Fitting a minibinder to the C-terminal domain of McjB

How can a small helical protein cover a surface that mixes hydrophobic side chains, charged groups and exposed backbone? Burying nonpolar surface is generally favorable, but a polar group that loses its water needs another partner. This was the problem posed by the C-terminal domain-containing microcin J25-processing protein McjB from Eubacteriales, at a site built from helices, strands and loops. All structures and binding outcomes here were computed, and none was measured in an assay.

The target sequence was: MQRLYKFFKKLKAFLKIGFKEKFLFFEAFVLSGIARLAILHLPFKKLKSYMGEYKKDSPMDIDIDEEQYAVIRRVITALNKAVRYTPWESMCLVQALVAQRMLKRRKIYTTLYLGVGKANEDNLLAHAWLRCGKYIVTGAAEAANFKEVARFSNYEFNN

The starting binder, 64 residues long, was: MKRLTHEEWLALSYEESRAKFLELADAIKNAKSEEEADDLVDHLTSFMVMNSEEQQKPPSERKK

Folding the sequences together gives this model.
Amino acid sequence: MQRLYKFFKKLKAFLKIGFKEKFLFFEAFVLSGIARLAILHLPFKKLKSYMGEYKKDSPMDIDIDEEQYAVIRRVITALNKAVRYTPWESMCLVQALVAQRMLKRRKIYTTLYLGVGKANEDNLLAHAWLRCGKYIVTGAAEAANFKEVARFSNYEFNN
Amino acid sequence: MKRLTHEEWLALSYEESRAKFLELADAIKNAKSEEEADDLVDHLTSFMVMNSEEQQKPPSERKK
Repeated sequence: MQRLYKFFKKLKAFLKIGFKEKFLFFEAFVLSGIARLAILHLPFKKLKSYMGEYKKDSPMDIDIDEEQYAVIRRVITALNKAVRYTPWESMCLVQALVAQRMLKRRKIYTTLYLGVGKANEDNLLAHAWLRCGKYIVTGAAEAANFKEVARFSNYEFNN
Repeated sequence: MKRLTHEEWLALSYEESRAKFLELADAIKNAKSEEEADDLVDHLTSFMVMNSEEQQKPPSERKK
């Protein structure tokens, strides 16, 4: 009797803790696979529609509260883990699109940037990065090496 | 502005591709109508898609 009771407590705790983290990982993994397939097979007009509206911004000066920070950290952590299972180098556009979608589902709006490598930077031609508030949440490490050429936002803005 | 095919894009050097991105970005800034700007933005997205397709390949298979 004690053994069965302890098993149910342990199983419930594992499922509860593992479920949140496993759900985010699974969501990131599935969305990254969908984004890869979309890039390879869909007309780019359809792919563009998921980037947002051209020349639009999400607010820069808004304070991101601790709950939103926790959501952002969990989403980005799950995405980073999911991308490690791909056989190629991380695709910056895939990462930006997946993070954007996951955050939007949680009512966190972002701006996606496209940039081109600076004259003295030869390894990558183009980069995509995602900004939430004043923070770059995907593609941050390489963003400084690129000149912005376009931005898109999913933030709906009222006059 | 004429869109490149995937084969035409692969034939460009890094510097040529970079110049095309910058030319397109400048054309978008100077667009005379919203329709022209939308078409140019669609073209820019096409370049980004082709670049992302190349990044999906193993490093040994990428264009130089």

The binder met the target through its second and third helices. Each trial made one or two swaps in the running best, which at first was the starting design.

In trial 1, R3N and A25Q together impaired predicted binding. The binder's Arg3 lay in a loop with no lasting target contact, while its Ala25, in helix 2, rested against target Val149. A larger, polar glutamine may have suited that spot poorly, but the variant could not be placed reliably and neither swap was tested alone. Both were dropped.

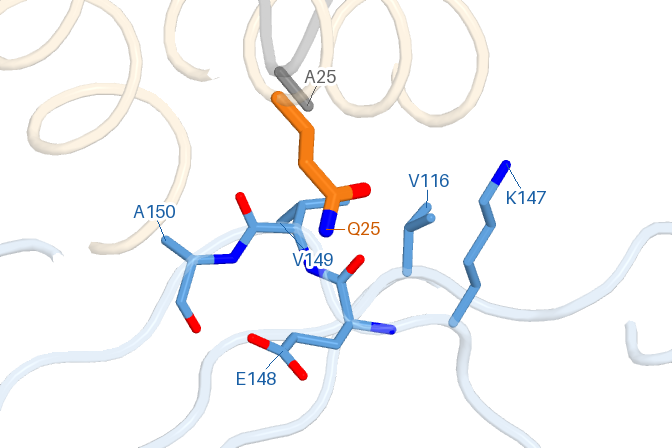
A25Q laid onto the earlier pose near target Val116 and Val149, with the old side chain gray, the new one orange and target residues blue. Dashes in these pictures mark polar contacts in a single prediction; the text follows the consensus of the predictions, so the two can differ.

In trial 2, R62E reduced modelled binding and was set aside. The binder's Arg62 sat in a loop without a steady partner on the target, and the charge-reversed variant had no dependable pose. The contacts did not explain the loss.

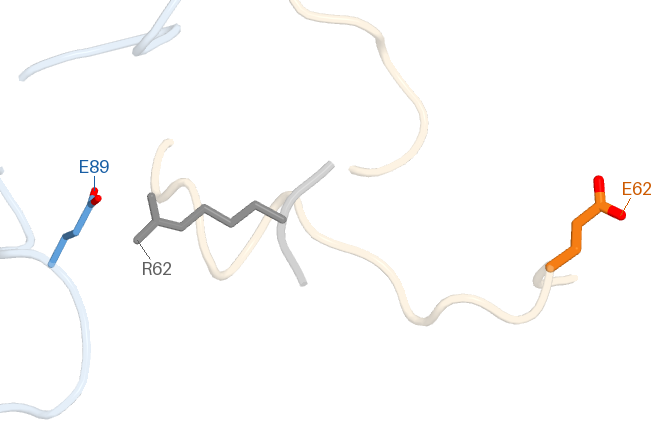
R62E laid onto the earlier pose, with target Glu89.

The variant in trial 3, Y14P with L22I, was expected to bind more weakly than the running best. In binder helix 2, Tyr14 had touched target Leu125 and hydrogen-bonded to the backbone of target Glu121, while Leu22 had met target Val116. Proline lacks tyrosine's hydroxyl and can disturb a helix, and isoleucine branches closer to the backbone than leucine. With the new pose uncertain, either could have been responsible, and neither was kept.

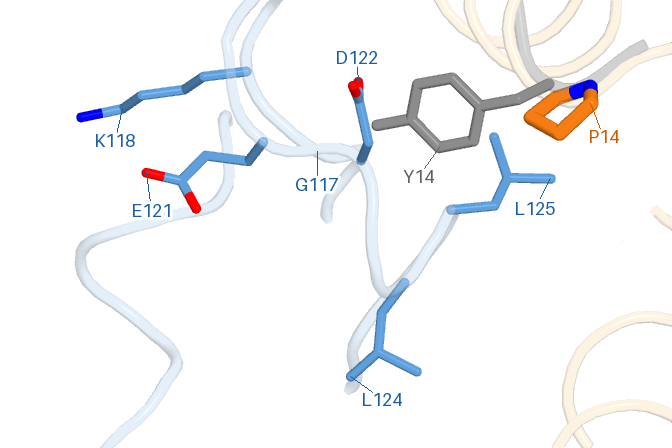
Y14P laid onto the earlier pose near target Glu121 and Leu125.

Trial 4 compared D42Q plus N51I with the running best, and the prediction was weaker binding. In binder helix 3, Asp42 had contacted target Phe44, and Asn51 target Ala126. One swap removed a charge and the other an amide, but no trustworthy pose showed whether either loss mattered. The pair was discarded.

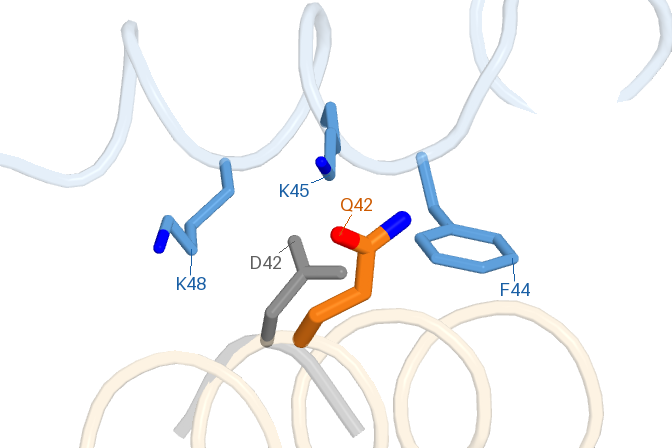
D42Q laid onto the earlier pose near target Phe44, Lys45 and Lys48.

In trial 5, D42P alone underperformed the running best in predicted binding. The variant's placement was unresolved, but proline cannot donate a backbone hydrogen bond, so it plausibly distorted helix 3 where the aspartate had met target Phe44. The aspartate stayed.

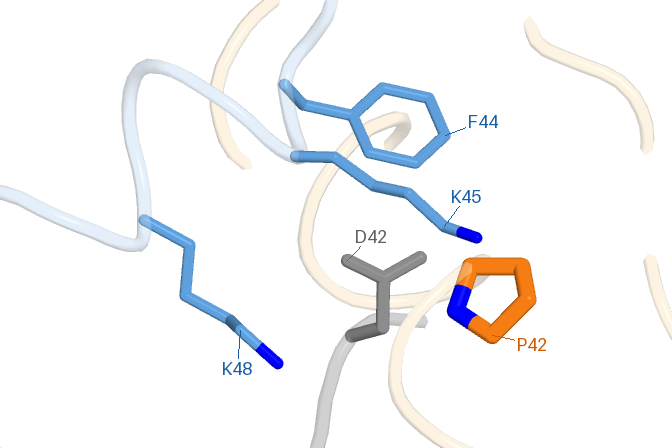
D42P laid onto the earlier pose near target Phe44, Lys45 and Lys48.

Swapped into the running best in trial 6, S52R impaired computed binding and was rejected. The binder's Ser52, in helix 3, had only grazed target Ile39, Met91 and Leu93. A long, charged arginine may have been hard to accommodate beside those nonpolar groups, though no reliable pose confirmed this.

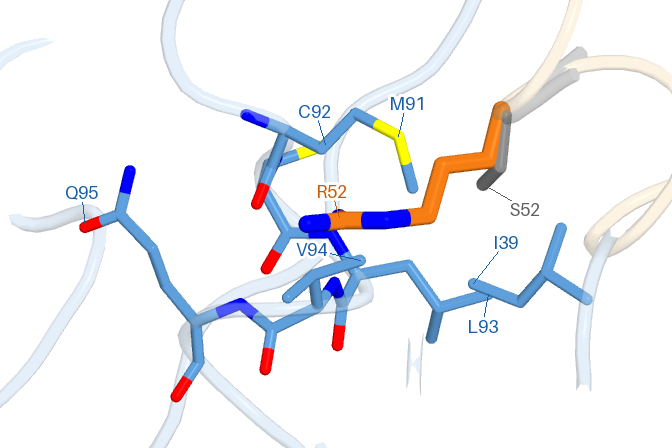
S52R laid onto the earlier pose near target Ile39, Met91 and Leu93.

In trial 7, S52I with P59R reduced predicted binding. The binder's Pro59, a loop residue, had made no persistent contact, and the variant's pose was uncertain. Since both charged and nonpolar replacements for binder Ser52 had fared poorly, space there may have been limited, although P59R clouded that inference. Neither swap was retained.

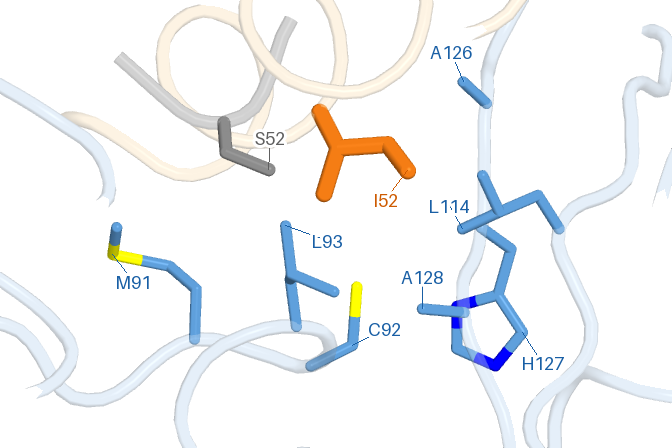
S52I with target Met91, Leu93 and Leu114.

The L22K variant of trial 8 was expected to bind more weakly. It put a charge in binder helix 2 where leucine had lain against target Val116. The cost of stripping water from lysine was a possible cause, but the model gave no firm placement. The starting design remained the running best.

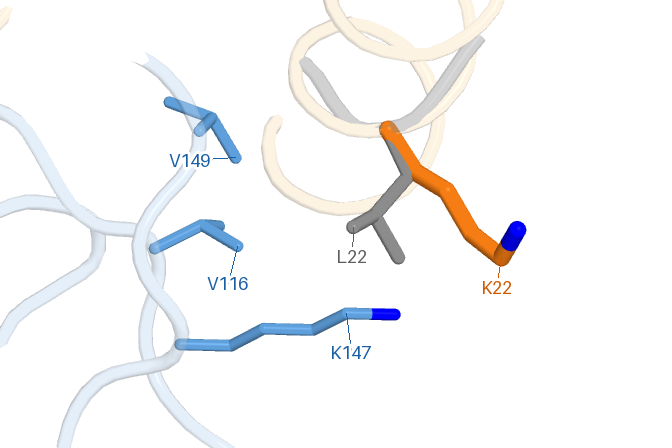
L22K laid onto the earlier pose near target Val116, Lys147 and Val149.

Trial 9 set V41L plus N51Q against the running best, and predicted binding was far stronger. Both swaps lay in binder helix 3. Val41 had touched target Tyr54 and Phe152, whereas Leu41 reached target Phe44, Tyr54 and Ala150. The binder's Asn51 had simply rested on target Ala126, whereas Gln51 lay against target Leu124 and hydrogen-bonded to the backbone of target Leu125 and Ala126. Each side chain grew by one carbon, which may have brought leucine to another aromatic ring and the amide within reach of the backbone.

The pose also shifted. Binder Glu34 gained a salt bridge with target Lys48, binder Asp42 gained a hydrogen bond to the backbone of target Phe44, and binder Ala25 moved from target Val149 to Val116. Binder Arg18 lost its hydrogen bond to target Gly117, and binder Leu22 left target Val116. The gain could not be assigned to either swap alone, and both were carried forward.

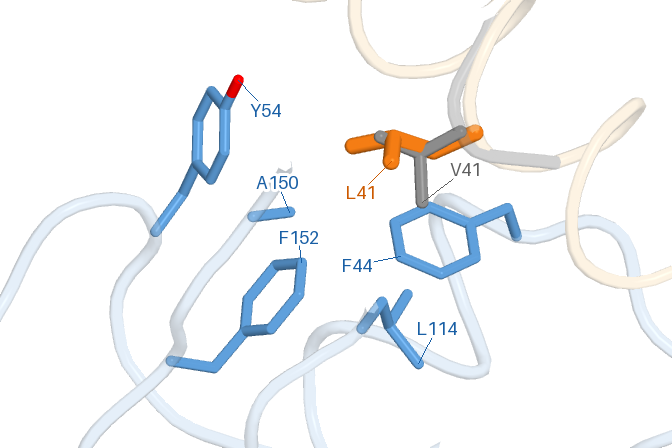
V41L near target Phe44, Tyr54 and Ala150, with the old binder laid onto the new pose.

In trial 10, R18F outperformed the running best in modelled binding and was kept. In binder helix 2, Arg18 had contacted target Ala119 and Leu125, while Phe18 covered target Gly117, Lys118 and Leu125. A flat, nonpolar ring probably suited the exposed glycine and the hydrocarbon around it. Binder Glu15 also gained a salt bridge with target Lys118, and binder Tyr14 traded its hydrogen bond to target Glu121 for contacts with target Lys118 and Asn123.

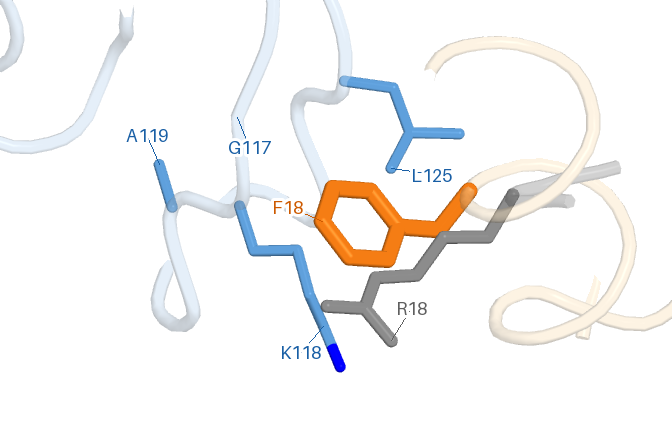
R18F with target Gly117, Lys118, Ala119 and Leu125.

Introduced in trial 11, T45V left predicted binding about the same. In binder helix 3, both of these similarly shaped side chains sat against target Phe44 and Leu93, suggesting that shape mattered more than the hydroxyl. Extra contacts elsewhere brought no clear benefit, and threonine stayed.

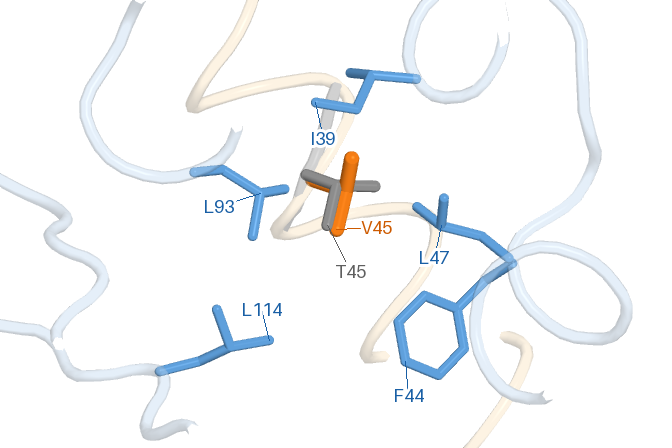
T45V with target Phe44 and Leu93.

In trial 12, Y14S reduced computed binding. The binder's Tyr14 had spread across target Lys118, Asn123 and Leu125 and hydrogen-bonded to the backbone of target Leu124. Serine, presumably too short, held no steady contact. Binder Phe18 also lost touch with target Leu125, and binder Glu15 lost its salt bridge, so the tyrosine may have supported its neighbors. It was retained.

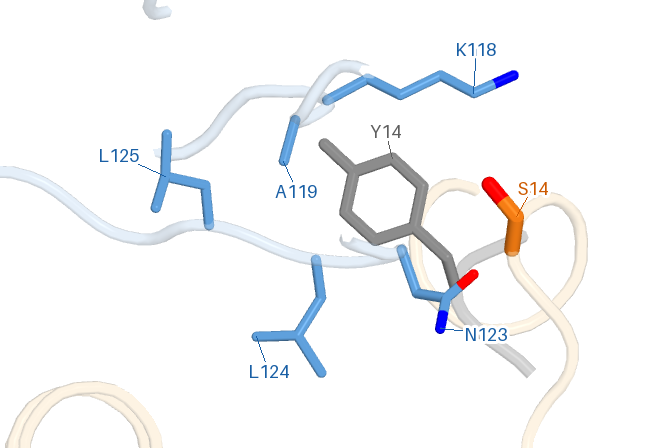
Y14S with target Lys118, Asn123, Leu124 and Leu125.

The F18M variant of trial 13 was expected to bind more weakly and was dropped. Methionine touched the same target residues as phenylalanine, Gly117, Lys118 and Leu125, but the salt bridge between binder Glu15 and target Lys118 disappeared. A rigid ring may have steadied this patch better than a flexible chain.

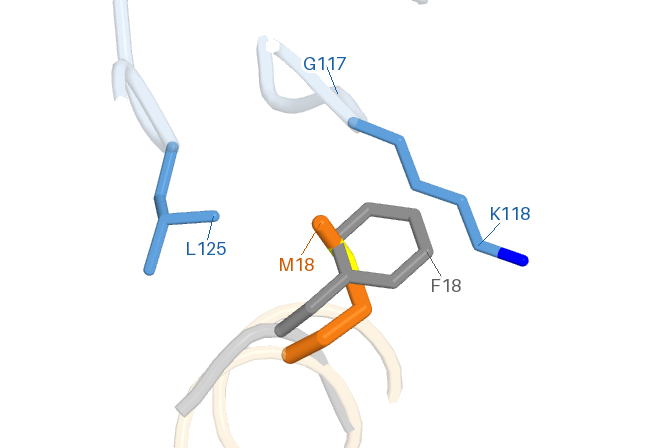
F18M with target Gly117, Lys118 and Leu125.

Trial 14 compared L41I with the running best, and predicted binding was roughly equivalent. Isoleucine kept the contacts with target Phe44 and Tyr54 and exchanged target Ala150 for Phe152. This aromatic patch apparently accepted either isomer, and leucine remained.

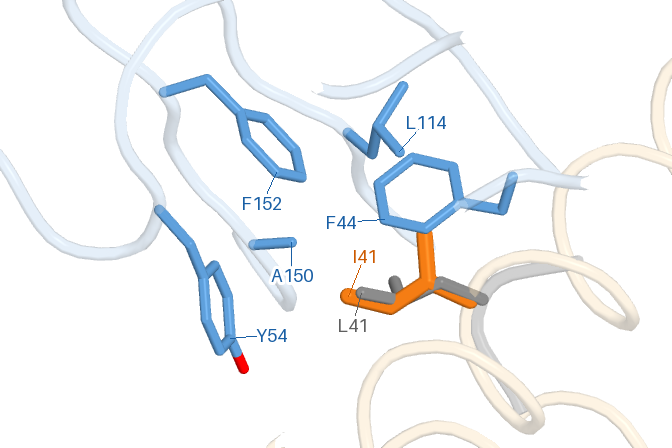
L41I with target Phe44, Tyr54, Ala150 and Phe152.

In trial 15, A25F fell short of the running best in modelled binding. The binder's Ala25 had touched target Val116, and phenylalanine added target Lys147 and Val149, but binder Phe21 lost contact with target Ala126. The bulky ring may have propped helix 2 away from the surface, so that touching more residues locally did not improve the fit. Alanine stayed.

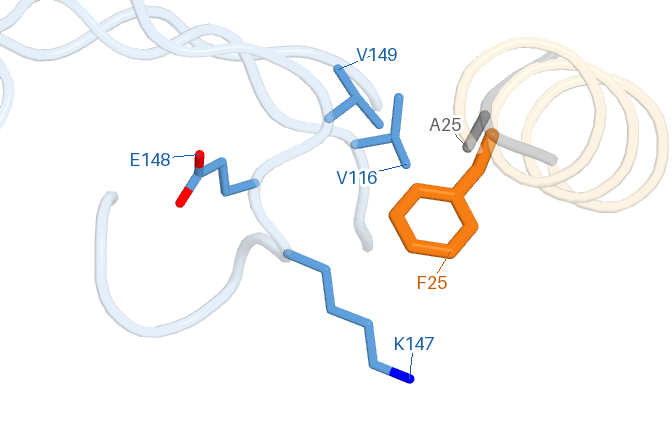
A25F with target Val116, Lys147 and Val149.

Swapped into the running best in trial 16, F21L boosted predicted binding and was kept. In binder helix 2, leucine preserved the contacts with target Val116 and Leu125 but gave up target Ala126. Binder Phe47 now met that alanine, and binder Ala25 reached target Val149. The smaller side chain perhaps let both helices settle more comfortably.

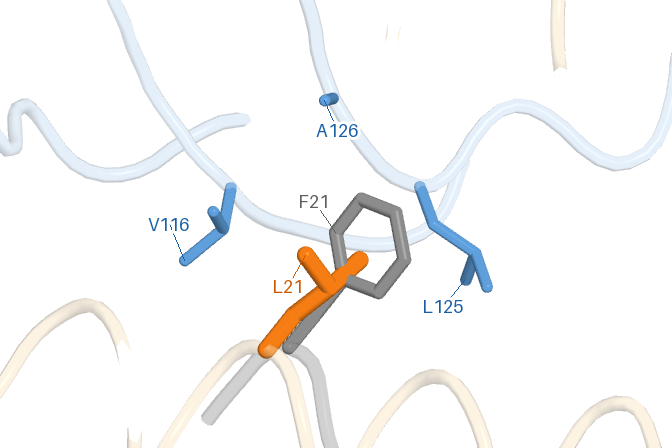
F21L with target Val116, Leu125 and Ala126.

The best design overall carried R18F, F21L, V41L and N51Q. Its predicted binding was far better than that of the start, and its interface was modelled with confidence.

Its sequence was: MKRLTHEEWLALSYEESFAKLLELADAIKNAKSEEEADDLLDHLTSFMVMQSEEQQKPPSERKK

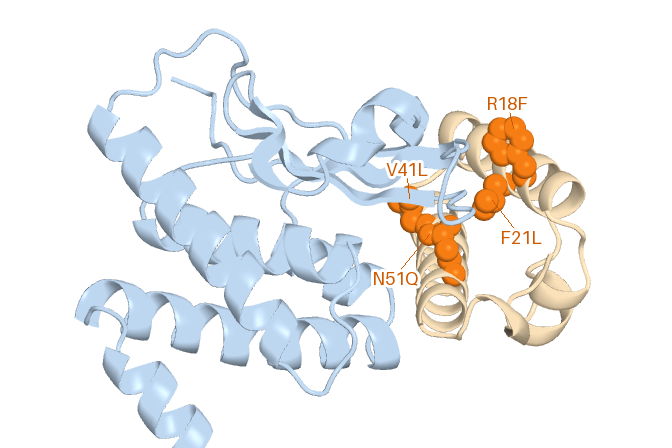
The whole final complex, with the target pale blue, the binder pale orange and the side chains that differ from the start as orange spheres.

On binder helix 2, the predictions favored aromatic rings at positions 14 and 18 around target Leu125, leucine at 21 against target Val116 and Leu125, and a small residue at 25. On helix 3, they favored leucine or isoleucine at 41 against target Phe44 and Tyr54, together with glutamine at 51 to hydrogen-bond to the target backbone. Binder position 45 accepted threonine or valine. Binder Glu15 paired with target Lys118, and binder Glu34 and Asp38 with target Lys48, although these acids were never varied. The predictions argued against serine at binder position 14, a flexible chain at 18 and bulk at 25, and, in the starting design, against proline at 42, lysine at 22, arginine at 52 and glutamate at 62.